# Reading a Nanobody Interface on Papillomavirus E6, One Step at a Time

Let's begin with the surface the binder covers. It belongs to Protein E6 from a papillomavirus, a family whose cancer-linked members use E6 to send the tumor suppressor p53 to destruction. The patch combines a greasy area, a helix edge carrying tyrosines, and several arginines. Our binder is a nanobody, a single antibody domain that reaches its target mainly through three loops, CDR1, CDR2 and CDR3. Everything here, structures and binding changes alike, is a computed prediction and not a laboratory measurement.

Target sequence, E6: MEPVYSIPALCRLCRVTIDRLHLPCLFCHNVLSLGDLYSFMFKDLNVVIRGYRLFACCVNCLLISANYEMQQYYQCTANASTVQCLTRKSLLFLYVRCDVCMKPLSATEKFDCLTKNDEMHLVRSIWRGTCRLCRKK

Starting nanobody sequence: EVQLVESGGGLVQPGGSLRLSCAASGYTFSPLGFGWYRQAPGKGREFVAAILGVSSTNYADSVKGRFTISRDNSKNTVYLQMNSLRAEDTAVYYCAARLSVDDDKEYWGQGTQVTVSS

This is the structural model for those sequences.
């Protein structure tokens, strides 16, 4: 069973700063820029071990992935209040990713969804909403 | 259980062509992406080609212009069309699939042998 690493855990293990990481993208195999590394880390994703090599995912491939999943794995739509009824949980205790960029929603962003009673989408059995950055668009 | 089965390998002369297939089963959702990898004797496994979503493709420099990856979601199958084969393309070819970005699991086939020899 291969270990699973976050970017911060990998940096700590290897005793390097994030700008010294040279990770290829799992999908396109291009080496991630510093911006791609921060995106991957900020989106709470884990490095994949493939043989003796480590992989992450660049911003562009994450956007393509989010769109594909929405189109192919969409299950239903419900307003934020209805999601709380369906799951029997406060939205604050649910793991929610952004529809567009895959960023996990912060507590503040989940509160935004509730206040506005946003439409949320169930995709691959995980609820999605809109983060503050993607909301501006 | 998730399974990947490669087929289409064989012996071919330099300059020839082969089409590899990888049939995927045991999924609830069509995989997010597929990749082809190869491993020659005494060497590590190397990237050949990948397809993300419907049509976003990427290739190793060594195969660009000669190999084409494609997928048929209705059959849960990915293909690798290999043209202008060279002796250096001799390897076991492996199919890999990834179901989603936030699933850490990656699935691999058992491999199919491609031999390019005079």
């Amino acid at each position: 069973m291969e270990p699973v690493y976050s970017i911060p855990a990998l940096c700590r293990l290897c005793r390097v700063t994030i700008d010294r990481l040279h990770l290829p993208c799992l999908f396109c195999h291009n080496v991630l820029s510093l911006g791609d590394l921060y995106s991957f880390m900020f989106k709470d994703l884990n490095v994949v071990i493939r043989g003796y090599r480590l992989f992450a995912c660049c911003v562009n491939c994450l956007l393509i992935s989010a769109n594909y999943e929405m189109q192919q794995y969409y299950q239903c739509t419900a307003n934020a209040s209805t999601v709380q009824c369906l799951t029997r949980k406060s939205l604050l205790f649910l793991y929610v990713r952004c529809d567009v960029c895959m960023k996990p929603l912060s507590a503040t962003e989940k509160f935004d969804c509730l206040t506005k009673n946003d439409e949320m989408h169930l995709v691959r059995s995980i609820w999605r909403g809109t983060c503050r950055l993607c909301r501006k668009k | 259980e998730v399974q990947l089965v490669e087929s289409g390998g064989g012996l071919v002369q330099p300059g020839g062509s082969l089409r590899l297939s990888c049939a995927a089963s045991g999924y609830t959702f069509s995989p997010l992406g597929f990749g082809w990898y190869r491993q020659a004797p005494g060497k590590g496994r190397e990237f050949v080609a990948a397809i993300l979503g419907v049509s976003s493709t990427n290739y190793a420099d060594s195969v660009k212009g000669r190999f084409t990856i494609s997928r048929d979601n209705s059959k849960n199958t990915v293909y690798l069309q290999m043209n202008s084969l060279r002796a250096e393309d001799t390897a076991v070819y492996y199919c890999a699939a990834r179901l989603s970005v936030d699933d850490d699991k990656e699935y691999w086939g058992q491999g199919t042998q491609v031999t390019v020899s005079s």

Residues are numbered sequentially along each chain, not by an antibody scheme.

In the starting model, CDR1 and CDR2 work on the helical side of E6. The binder's Leu32 packs against the target's Phe27, Ser65 and Tyr68, while its Leu52 reaches Phe27, Cys61 and Ile64. CDR3 covers the charged side: the binder's Asp102 pairs with the target's Arg97, and its Glu106 with Arg50. This start is our first baseline, and each step changes the baseline of the moment.

## 1. L32K and L52G

For the binder carrying L32K and L52G, the predicted association with E6 is strongly disfavored relative to the baseline. In the baseline, Leu32 in CDR1 packs on Phe27, Ser65 and Tyr68, and its backbone hydrogen-bonds to Tyr73. Leu52 in CDR2 packs on Phe27, Cys61 and Ile64. With both mutations in, the model no longer settles on a trustworthy placement. A likely reason is that a charged lysine and a glycine with no side chain are poor substitutes for two greasy leucines. The two changes can't be judged separately, and the baseline stays.

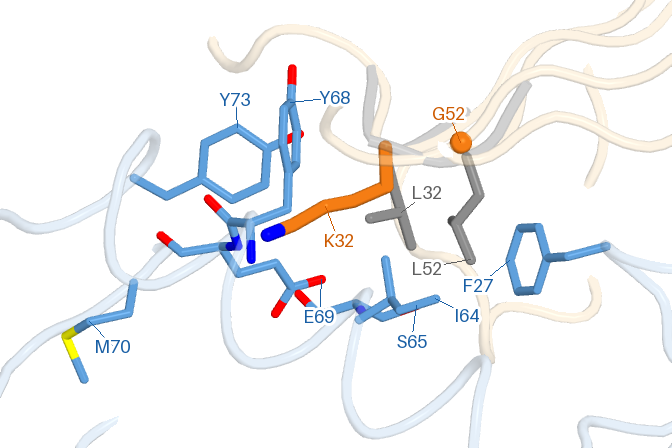
L32K and L52G laid onto the earlier design's pose, with old side chains in gray, new ones in orange, and target residues including Phe27, Ile64, Ser65, Tyr68 and Tyr73 in blue. Each close-up shows one of several predicted models, with close polar atoms joined by dashes; the description keeps to bonds found in a majority of the models.

## 2. F29G and P31K

It seems that the F29G and P31K variant would bind E6 far less strongly than the baseline. Both positions are in CDR1. Phe29 packs on the target's Tyr73 and Arg124, and Pro31 offers a backbone hydrogen bond to Tyr68. The variant has no reliable modelled interface to compare. Glycine removes the whole aromatic side chain at 29, which may account for part of the loss, though P31K came along with it. Neither mutation is kept.

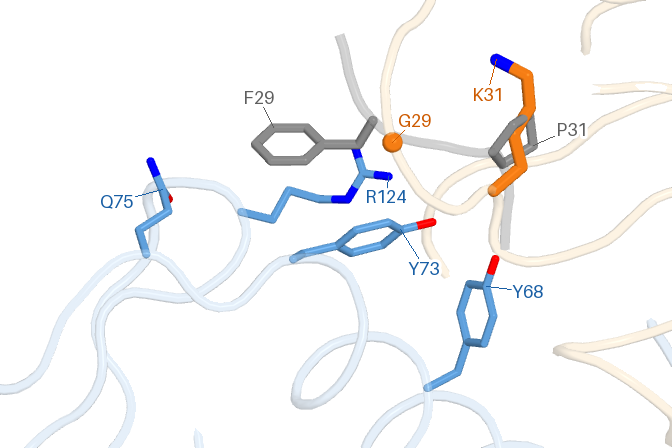
F29G and P31K laid onto the earlier design's pose, beside target residues Tyr68, Tyr73, Gln75 and Arg124.

## 3. S100H and D102E

The S100H and D102E variant looks like a better binder than the baseline, by prediction. Both mutations are in CDR3, facing target arginines. Ser100 only packs on Arg124; His100 packs there and adds a hydrogen bond. Asp102 has a salt bridge with Arg97; Glu102 keeps it, packs on Arg97 and gains a second salt bridge with Arg124. Val101, between them, gives up its packing on Leu62. The inference is that a longer acid, still negative, suits this pair of arginines, with the histidine possibly helping. Their shares are not separated. Both mutations carry forward into a new baseline.

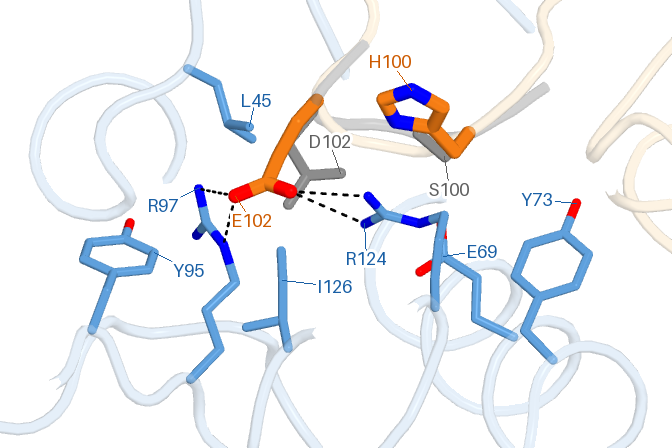
S100H and D102E beside target residues Leu45, Glu69, Tyr73, Arg97 and Arg124.

## 4. H100W and E102W

The predicted binding outcome for H100W with E102W, with the baseline as the point of comparison, is a large loss. The same two CDR3 positions change again. His100 had its hydrogen bond and packing on Arg124, and Glu102 its salt bridges with Arg97 and Arg124. With two tryptophans, the modelled complex loses its definition. Tryptophan is bulky and carries no negative charge, so it cannot replace the salt bridges at 102, which probably matters. The histidine and glutamate stay.

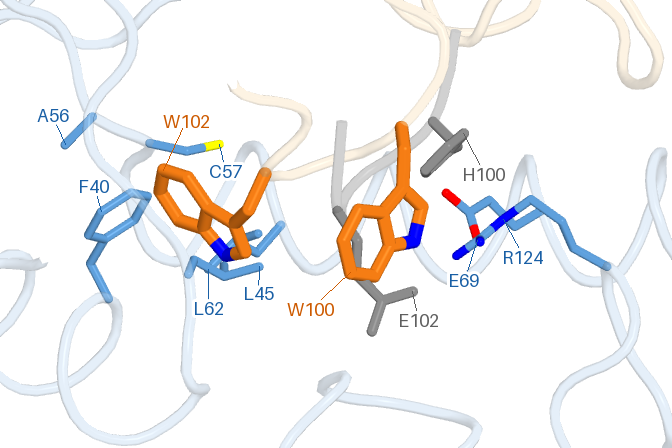
H100W and E102W laid onto the earlier design's pose, beside target residues including Leu45, Leu62, Glu69 and Arg124.

## 5. L99I and H100D

Predicted change in binding for L99I with H100D: a large decrease. These are neighbors in CDR3. In the baseline, the backbone of Leu99 hydrogen-bonds to Tyr73; with Ile99, that backbone bond goes to Arg124 instead. Asp100 still packs on Arg124 and forms a salt bridge with it, replacing the histidine's hydrogen bond. Farther off, the binder's Tyr37 loses its hydrogen bond to Arg50. On paper the new salt bridge sounds attractive, but Glu102 already pairs with Arg124, so a second acid may add little. That doesn't fully explain so large a drop. The baseline is unchanged.

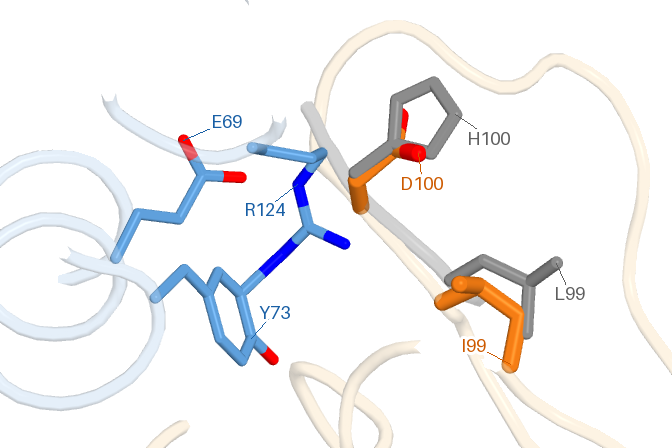
L99I and H100D beside target residues Glu69, Tyr73 and Arg124.

## 6. F29I and S56Y

Swap in F29I and S56Y, and the binder is expected to end up a weaker one than the baseline. In CDR1, Phe29 packs on Tyr73 and Arg124, whereas Ile29 keeps only Tyr73. In CDR2, Ser56 packs on Ile64, and Tyr56 does more: it keeps Ile64, adds Cys61 and hydrogen-bonds to Asn60. Elsewhere, the side chain of Asn58 gains a hydrogen bond to the backbone of Cys28, and Val101 packs on Leu62. So contacts are gained overall, yet the prediction falls. Losing the flat aromatic ring at 29 may be the cost, but the pair leaves that open. Phe29 and Ser56 remain.

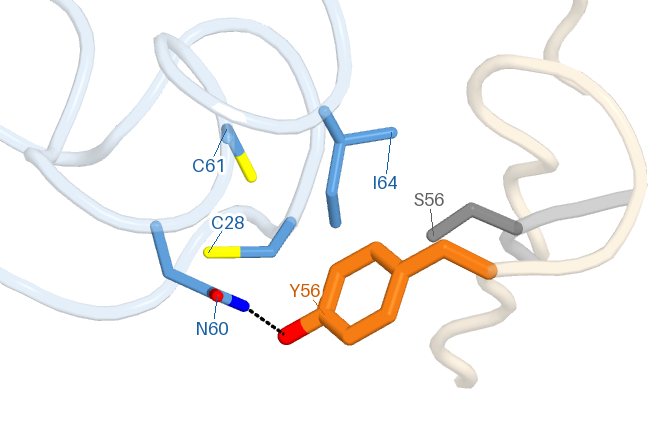
S56Y beside target residues Cys28, Asn60, Cys61 and Ile64.

## 7. R98L and H100W

For the binder carrying R98L and H100W, the computed association with E6 is strongly disfavored relative to the baseline. Arg98, in CDR3, packs on Leu26, Phe27 and Val48, while His100 holds Arg124. No dependable interface comes out for the variant. Leucine might seem at home among those greasy neighbors, so its side chain alone offers no obvious explanation. Tryptophan at 100 appears in a failing pair for the second time, and its bulk is a reasonable suspect. Neither mutation is adopted.

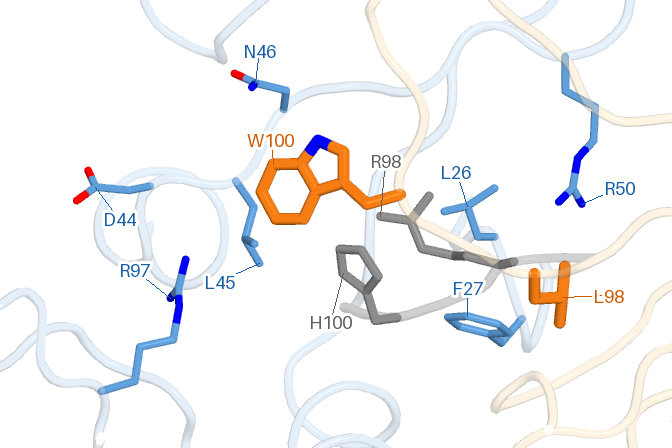
R98L and H100W laid onto the earlier design's pose, beside target residues including Leu26, Phe27, Leu45, Arg50 and Arg97.

## 8. L32I and G33P

It seems that the L32I and G33P variant would bind E6 much less strongly than the baseline. Here CDR1 changes at two adjacent positions. Leu32 has its packing on Phe27, Ser65 and Tyr68, plus the backbone bond to Tyr73; Gly33 has no steady contact with the target. The model can't place the variant with confidence. Isoleucine is as greasy as leucine and about the same size, so a rigid proline in place of a flexible glycine may be the larger disturbance. That remains a guess, and the baseline holds.

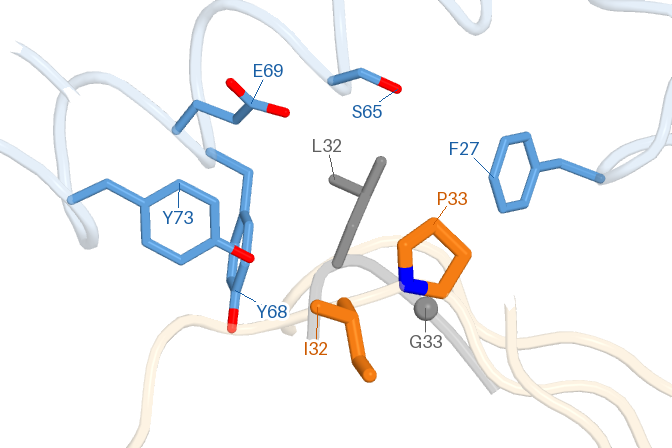
L32I and G33P laid onto the earlier design's pose, beside target residues Phe27, Ser65, Tyr68, Glu69 and Tyr73.

## 9. V54T and R98Q

The V54T and R98Q variant looks like a better binder than the baseline in the predictions. In CDR2, Thr54 packs on Tyr68 just as Val54 did. In CDR3, Gln98 keeps Leu26 and Phe27, gives up Val48, and gains a hydrogen bond to Arg50. Glu106 trades its salt bridge with Arg50 for packing on Ile49 and a side-chain hydrogen bond to the backbone of Gly51, and Tyr37 loses its bond to Arg50. A plausible reading is that neutral, polar glutamine is easier to seat near the target's Arg50 than a like-charged arginine. V54T may contribute too. Both mutations join the baseline.

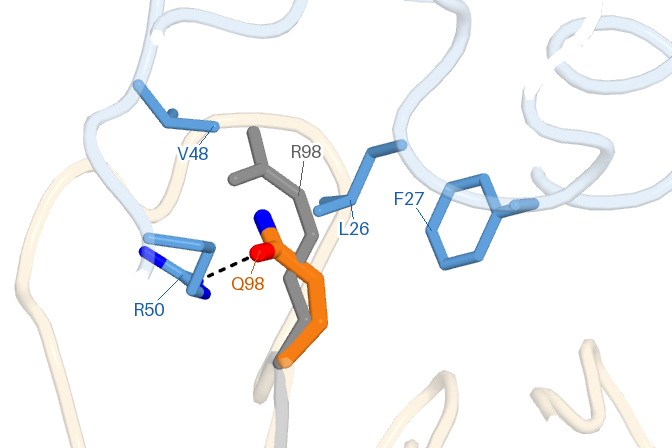
R98Q beside target residues Leu26, Phe27, Val48 and Arg50.

## 10. L32A and G53A

The predicted binding outcome for L32A with G53A, with the baseline as the point of comparison, is a large loss. Leu32 makes its familiar contacts with Phe27, Ser65, Tyr68 and Tyr73; Gly53, in CDR2, only grazes Tyr68. Once both become alanine, there is no well-defined interface to inspect. Alanine is greasy but much smaller than leucine, so it would probably leave the pocket around 32 underfilled. The effect of the extra methyl at 53 is unknown. Leu32 and Gly53 stay.

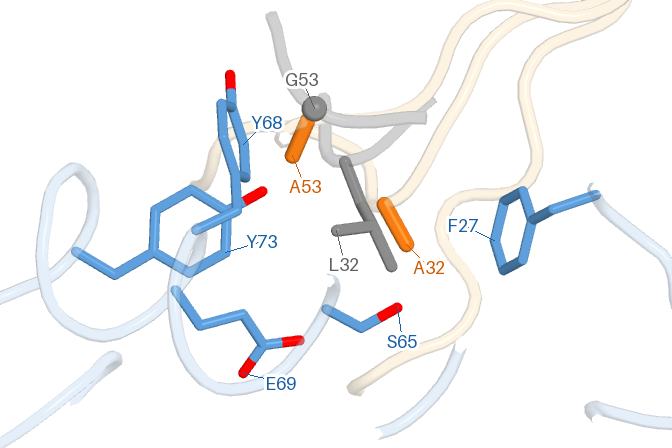
L32A and G53A laid onto the earlier design's pose, beside target residues Phe27, Ser65, Tyr68, Glu69 and Tyr73.

## 11. Q98L and D104N

Predicted change in binding for Q98L with D104N: a large decrease. Both sit in CDR3. Leu98 packs on Phe27 but loses Leu26 and the hydrogen bond to Arg50. Asp104 had only slight contact with Val4 and Val48, whereas Asn104 packs on Val48 and hydrogen-bonds to the backbone of Ile49. Leu32, Asn58 and Val101 each pick up a contact. Against that, the backbone bonds of Pro31 to Tyr68 and Leu99 to Tyr73 disappear, as does His100's bond to Arg124. Leucine can't offer Arg50 a polar partner, which fits the drop, though D104N is not cleared. The baseline keeps Gln98 and Asp104.

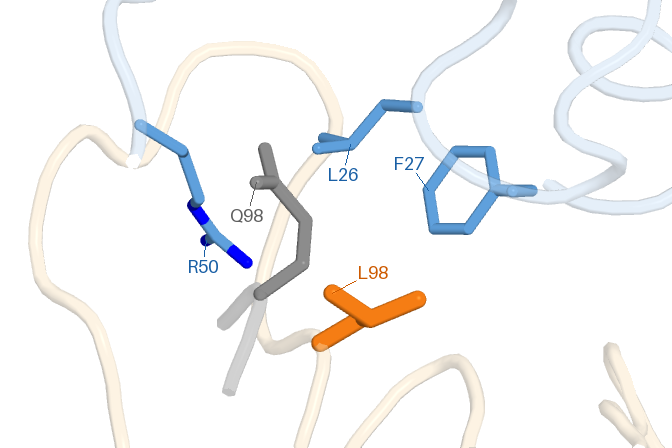
Q98L beside target residues Leu26, Phe27 and Arg50.

## 12. G53A and T54V

Swap in G53A and T54V, and the binder is predicted to end up a far weaker one than the baseline. These CDR2 neighbors both face Tyr68: Gly53 touches it lightly and Thr54 packs on it. The variant yields no pose worth reading. Valine occupied position 54 in earlier baselines with a clear interface, so its size and greasiness alone are an unlikely culprit. That draws attention to G53A, without proving the case. Neither mutation goes forward.

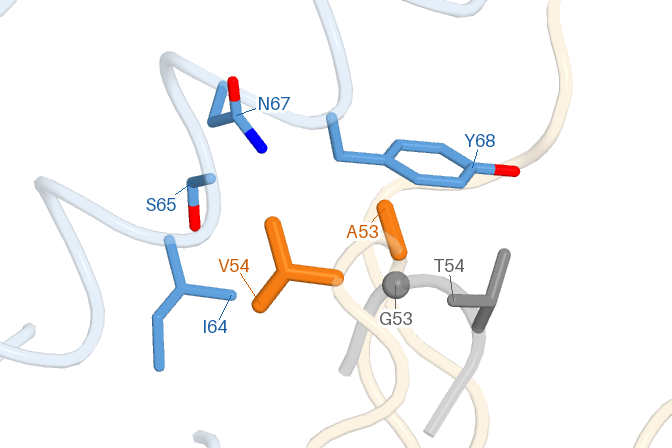
G53A and T54V laid onto the earlier design's pose, beside target residues Ile64, Ser65, Asn67 and Tyr68.

## 13. Y27V and D104T

For the binder carrying Y27V and D104T, the modelled association with E6 is favored over the baseline. Position 27, in CDR1, has no steady target contact before or after. In CDR3, Asp104 brushed Val4 and Val48, and Thr104 now packs on Val48. The side chains of Asn58 and Asn73 gain hydrogen bonds, to the backbone of Cys28 and to Tyr68, while Tyr37 no longer packs on His29. An uncharged threonine plausibly suits greasy Val48 better than an acid does. What Y27V adds, the contacts don't say. Both are carried forward.

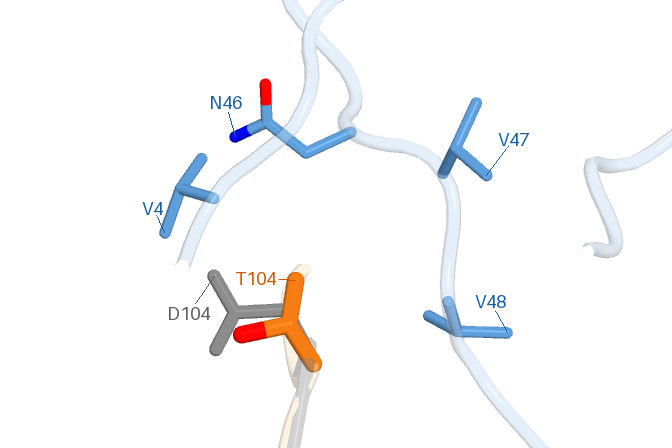
D104T beside target residues Val4, Asn46, Val47 and Val48.

## 14. L52I and L99R

It seems that the L52I and L99R variant would bind E6 less strongly than the baseline. Directly, almost nothing moves: Ile52 still packs on Phe27, Cys61 and Ile64, and the backbone of Arg99 still bonds to Tyr73. The losses are nearby. Thr54 leaves Tyr68, Ser56 leaves Ile64, and the backbone of Val101 drops its bond to Glu69. Perhaps the altered side-chain shapes unsettle their neighbors, but the contacts don't show which mutation is responsible. Leu52 and Leu99 are retained.

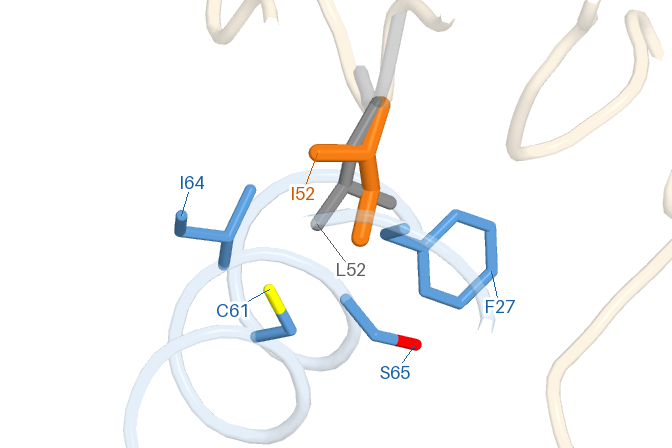
L52I beside target residues Phe27, Cys61, Ile64 and Ser65.

## 15. S30T and L32W

The S30T and L32W variant looks like a much worse binder than the baseline, as predicted. Thr30 keeps its side-chain bond to Tyr68 and its backbone bond to Tyr73 but loses the backbone bond to Tyr68. Trp32 keeps all of leucine's contacts and adds Cys57. Around them, Ser56 leaves Ile64 and Val101 loses both its packing on Glu69 and its backbone bond there. Asn58 and Thr104 gain minor contacts. Tryptophan is much larger than leucine, so it may fill its own site at the neighbors' expense. CDR1 stays as it was.

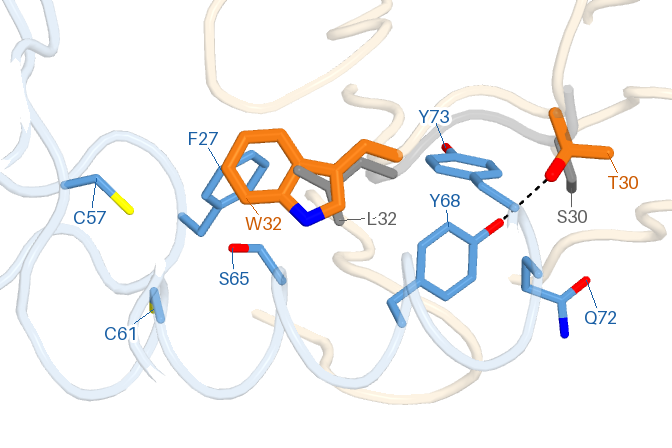
S30T and L32W beside target residues including Phe27, Cys57, Ser65, Tyr68 and Tyr73.

## 16. L52I and V101Q

The predicted binding outcome for L52I with V101Q, with the baseline as the point of comparison, is a loss. Ile52 again reproduces leucine's contacts. In CDR3, Val101 packs on Leu45, Ser65 and Glu69; Gln101 keeps the first two, drops Glu69, and adds Cys57, Leu62 and Met102, plus a side-chain hydrogen bond to Ser65. The backbone bond to Glu69 survives. More contacts, then, but a poorer prediction. Perhaps a polar side chain pays a price for sitting among Leu45, Leu62 and Met102. The baseline stands.

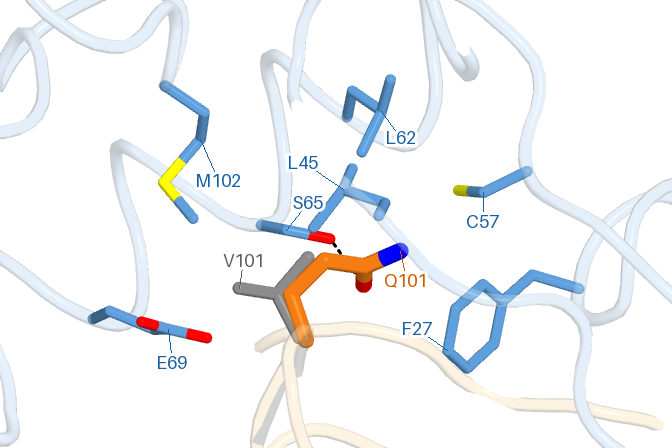
V101Q beside target residues including Leu45, Leu62, Ser65, Glu69 and Met102.

## 17. L32Y and L52F

Predicted change in binding for L32Y with L52F: a decrease. Tyr32 holds every contact leucine had, including the backbone bond to Tyr73. Phe52 keeps Phe27 but loses Cys61 and Ile64. Thr54 and Ser56 lose their packing, and Arg71 its hydrogen bond to Tyr68, while Val101 gains Leu62. The larger ring at 52 seems a poorer fit for the space leucine used, though L32Y may share the blame. Both leucines remain.

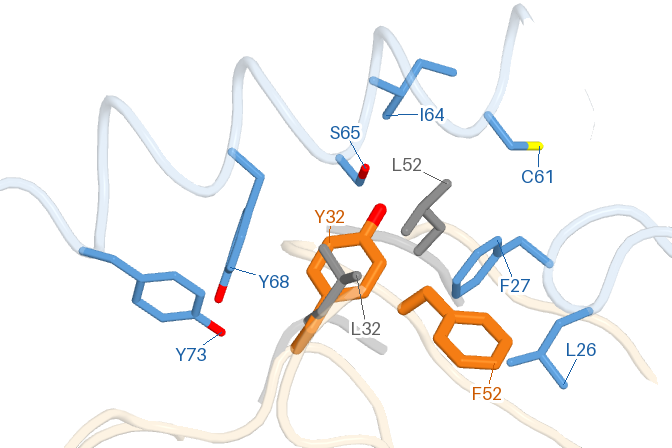
L32Y and L52F beside target residues including Phe27, Cys61, Ile64, Ser65 and Tyr68.

## 18. G53F and E106L

Swap in G53F and E106L, and the binder is expected to end up a far weaker one than the baseline. Gly53 barely meets Tyr68. Glu106, in CDR3, packs on Ile49 and Arg50 and hydrogen-bonds to the backbone of Gly51. The variant gives no convincing arrangement on E6. Leucine can't make that hydrogen bond, and phenylalanine is far bulkier than glycine; either could contribute. Neither is accepted.

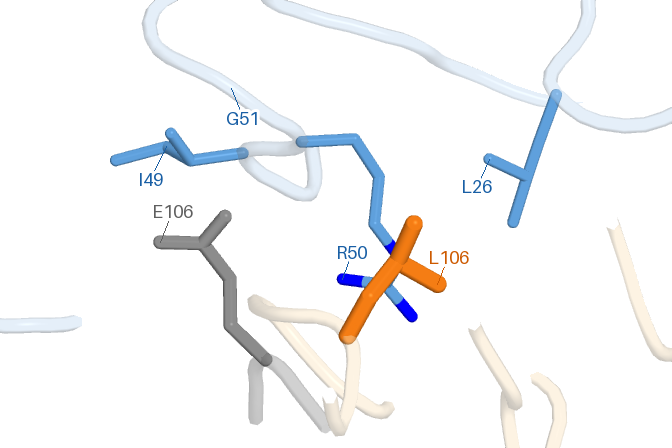
E106L laid onto the earlier design's pose, beside target residues Leu26, Ile49, Arg50 and Gly51.

## What this target wants from a binder

The best design is therefore the baseline from the Y27V and D104T step. It carries S100H, D102E, V54T, R98Q, Y27V and D104T, and is predicted to bind far better than the start.

Final nanobody sequence: EVQLVESGGGLVQPGGSLRLSCAASGVTFSPLGFGWYRQAPGKGREFVAAILGTSSTNYADSVKGRFTISRDNSKNTVYLQMNSLRAEDTAVYYCAAQLHVEDTKEYWGQGTQVTVSS

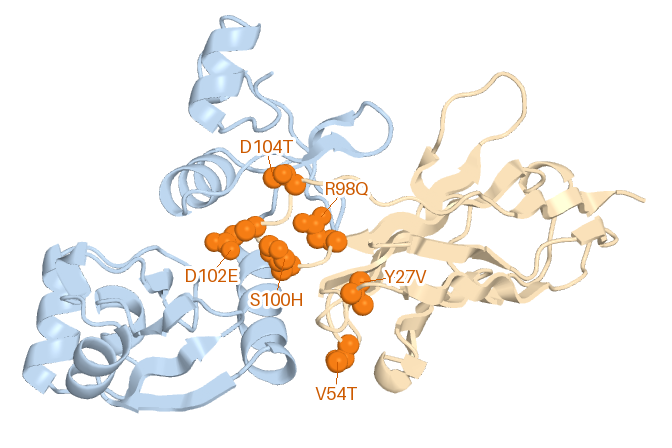
The whole final complex, with the target in pale blue, the binder in pale orange, and the side chains that differ from the start as orange spheres.

The predictions favor a greasy anchor on the helical side. Leucine at 32 and 52 meets Phe27, Cys61, Ile64, Ser65 and Tyr68, and every pair that replaced either one scored worse, even when the direct contacts survived. Phenylalanine at 29 looks worth keeping for Tyr73 and Arg124. Glycine at 53 is best left alone, since all three pairs that changed it fell sharply, though none tested it by itself.

On the charged side, the predictions favor glutamate at 102 for Arg97 and Arg124, with histidine at 100 beside it. Tryptophan at 100 and the acid tried there both came in losing pairs. At 98, near Arg50, neutral and polar glutamine did well, while leucine appeared only in losing pairs. Threonine at 104 suits Val48, valine at 101 suits its mostly greasy surroundings, and glutamate at 106 reaches the backbone of Gly51.

What to avoid, with the doubt that paired mutations leave, is charge or a poor fit at the leucine sites, bulk at 100, and the loss of polar partners for the arginines. And a longer contact list is no guarantee: several variants gained contacts and were still predicted to bind less well.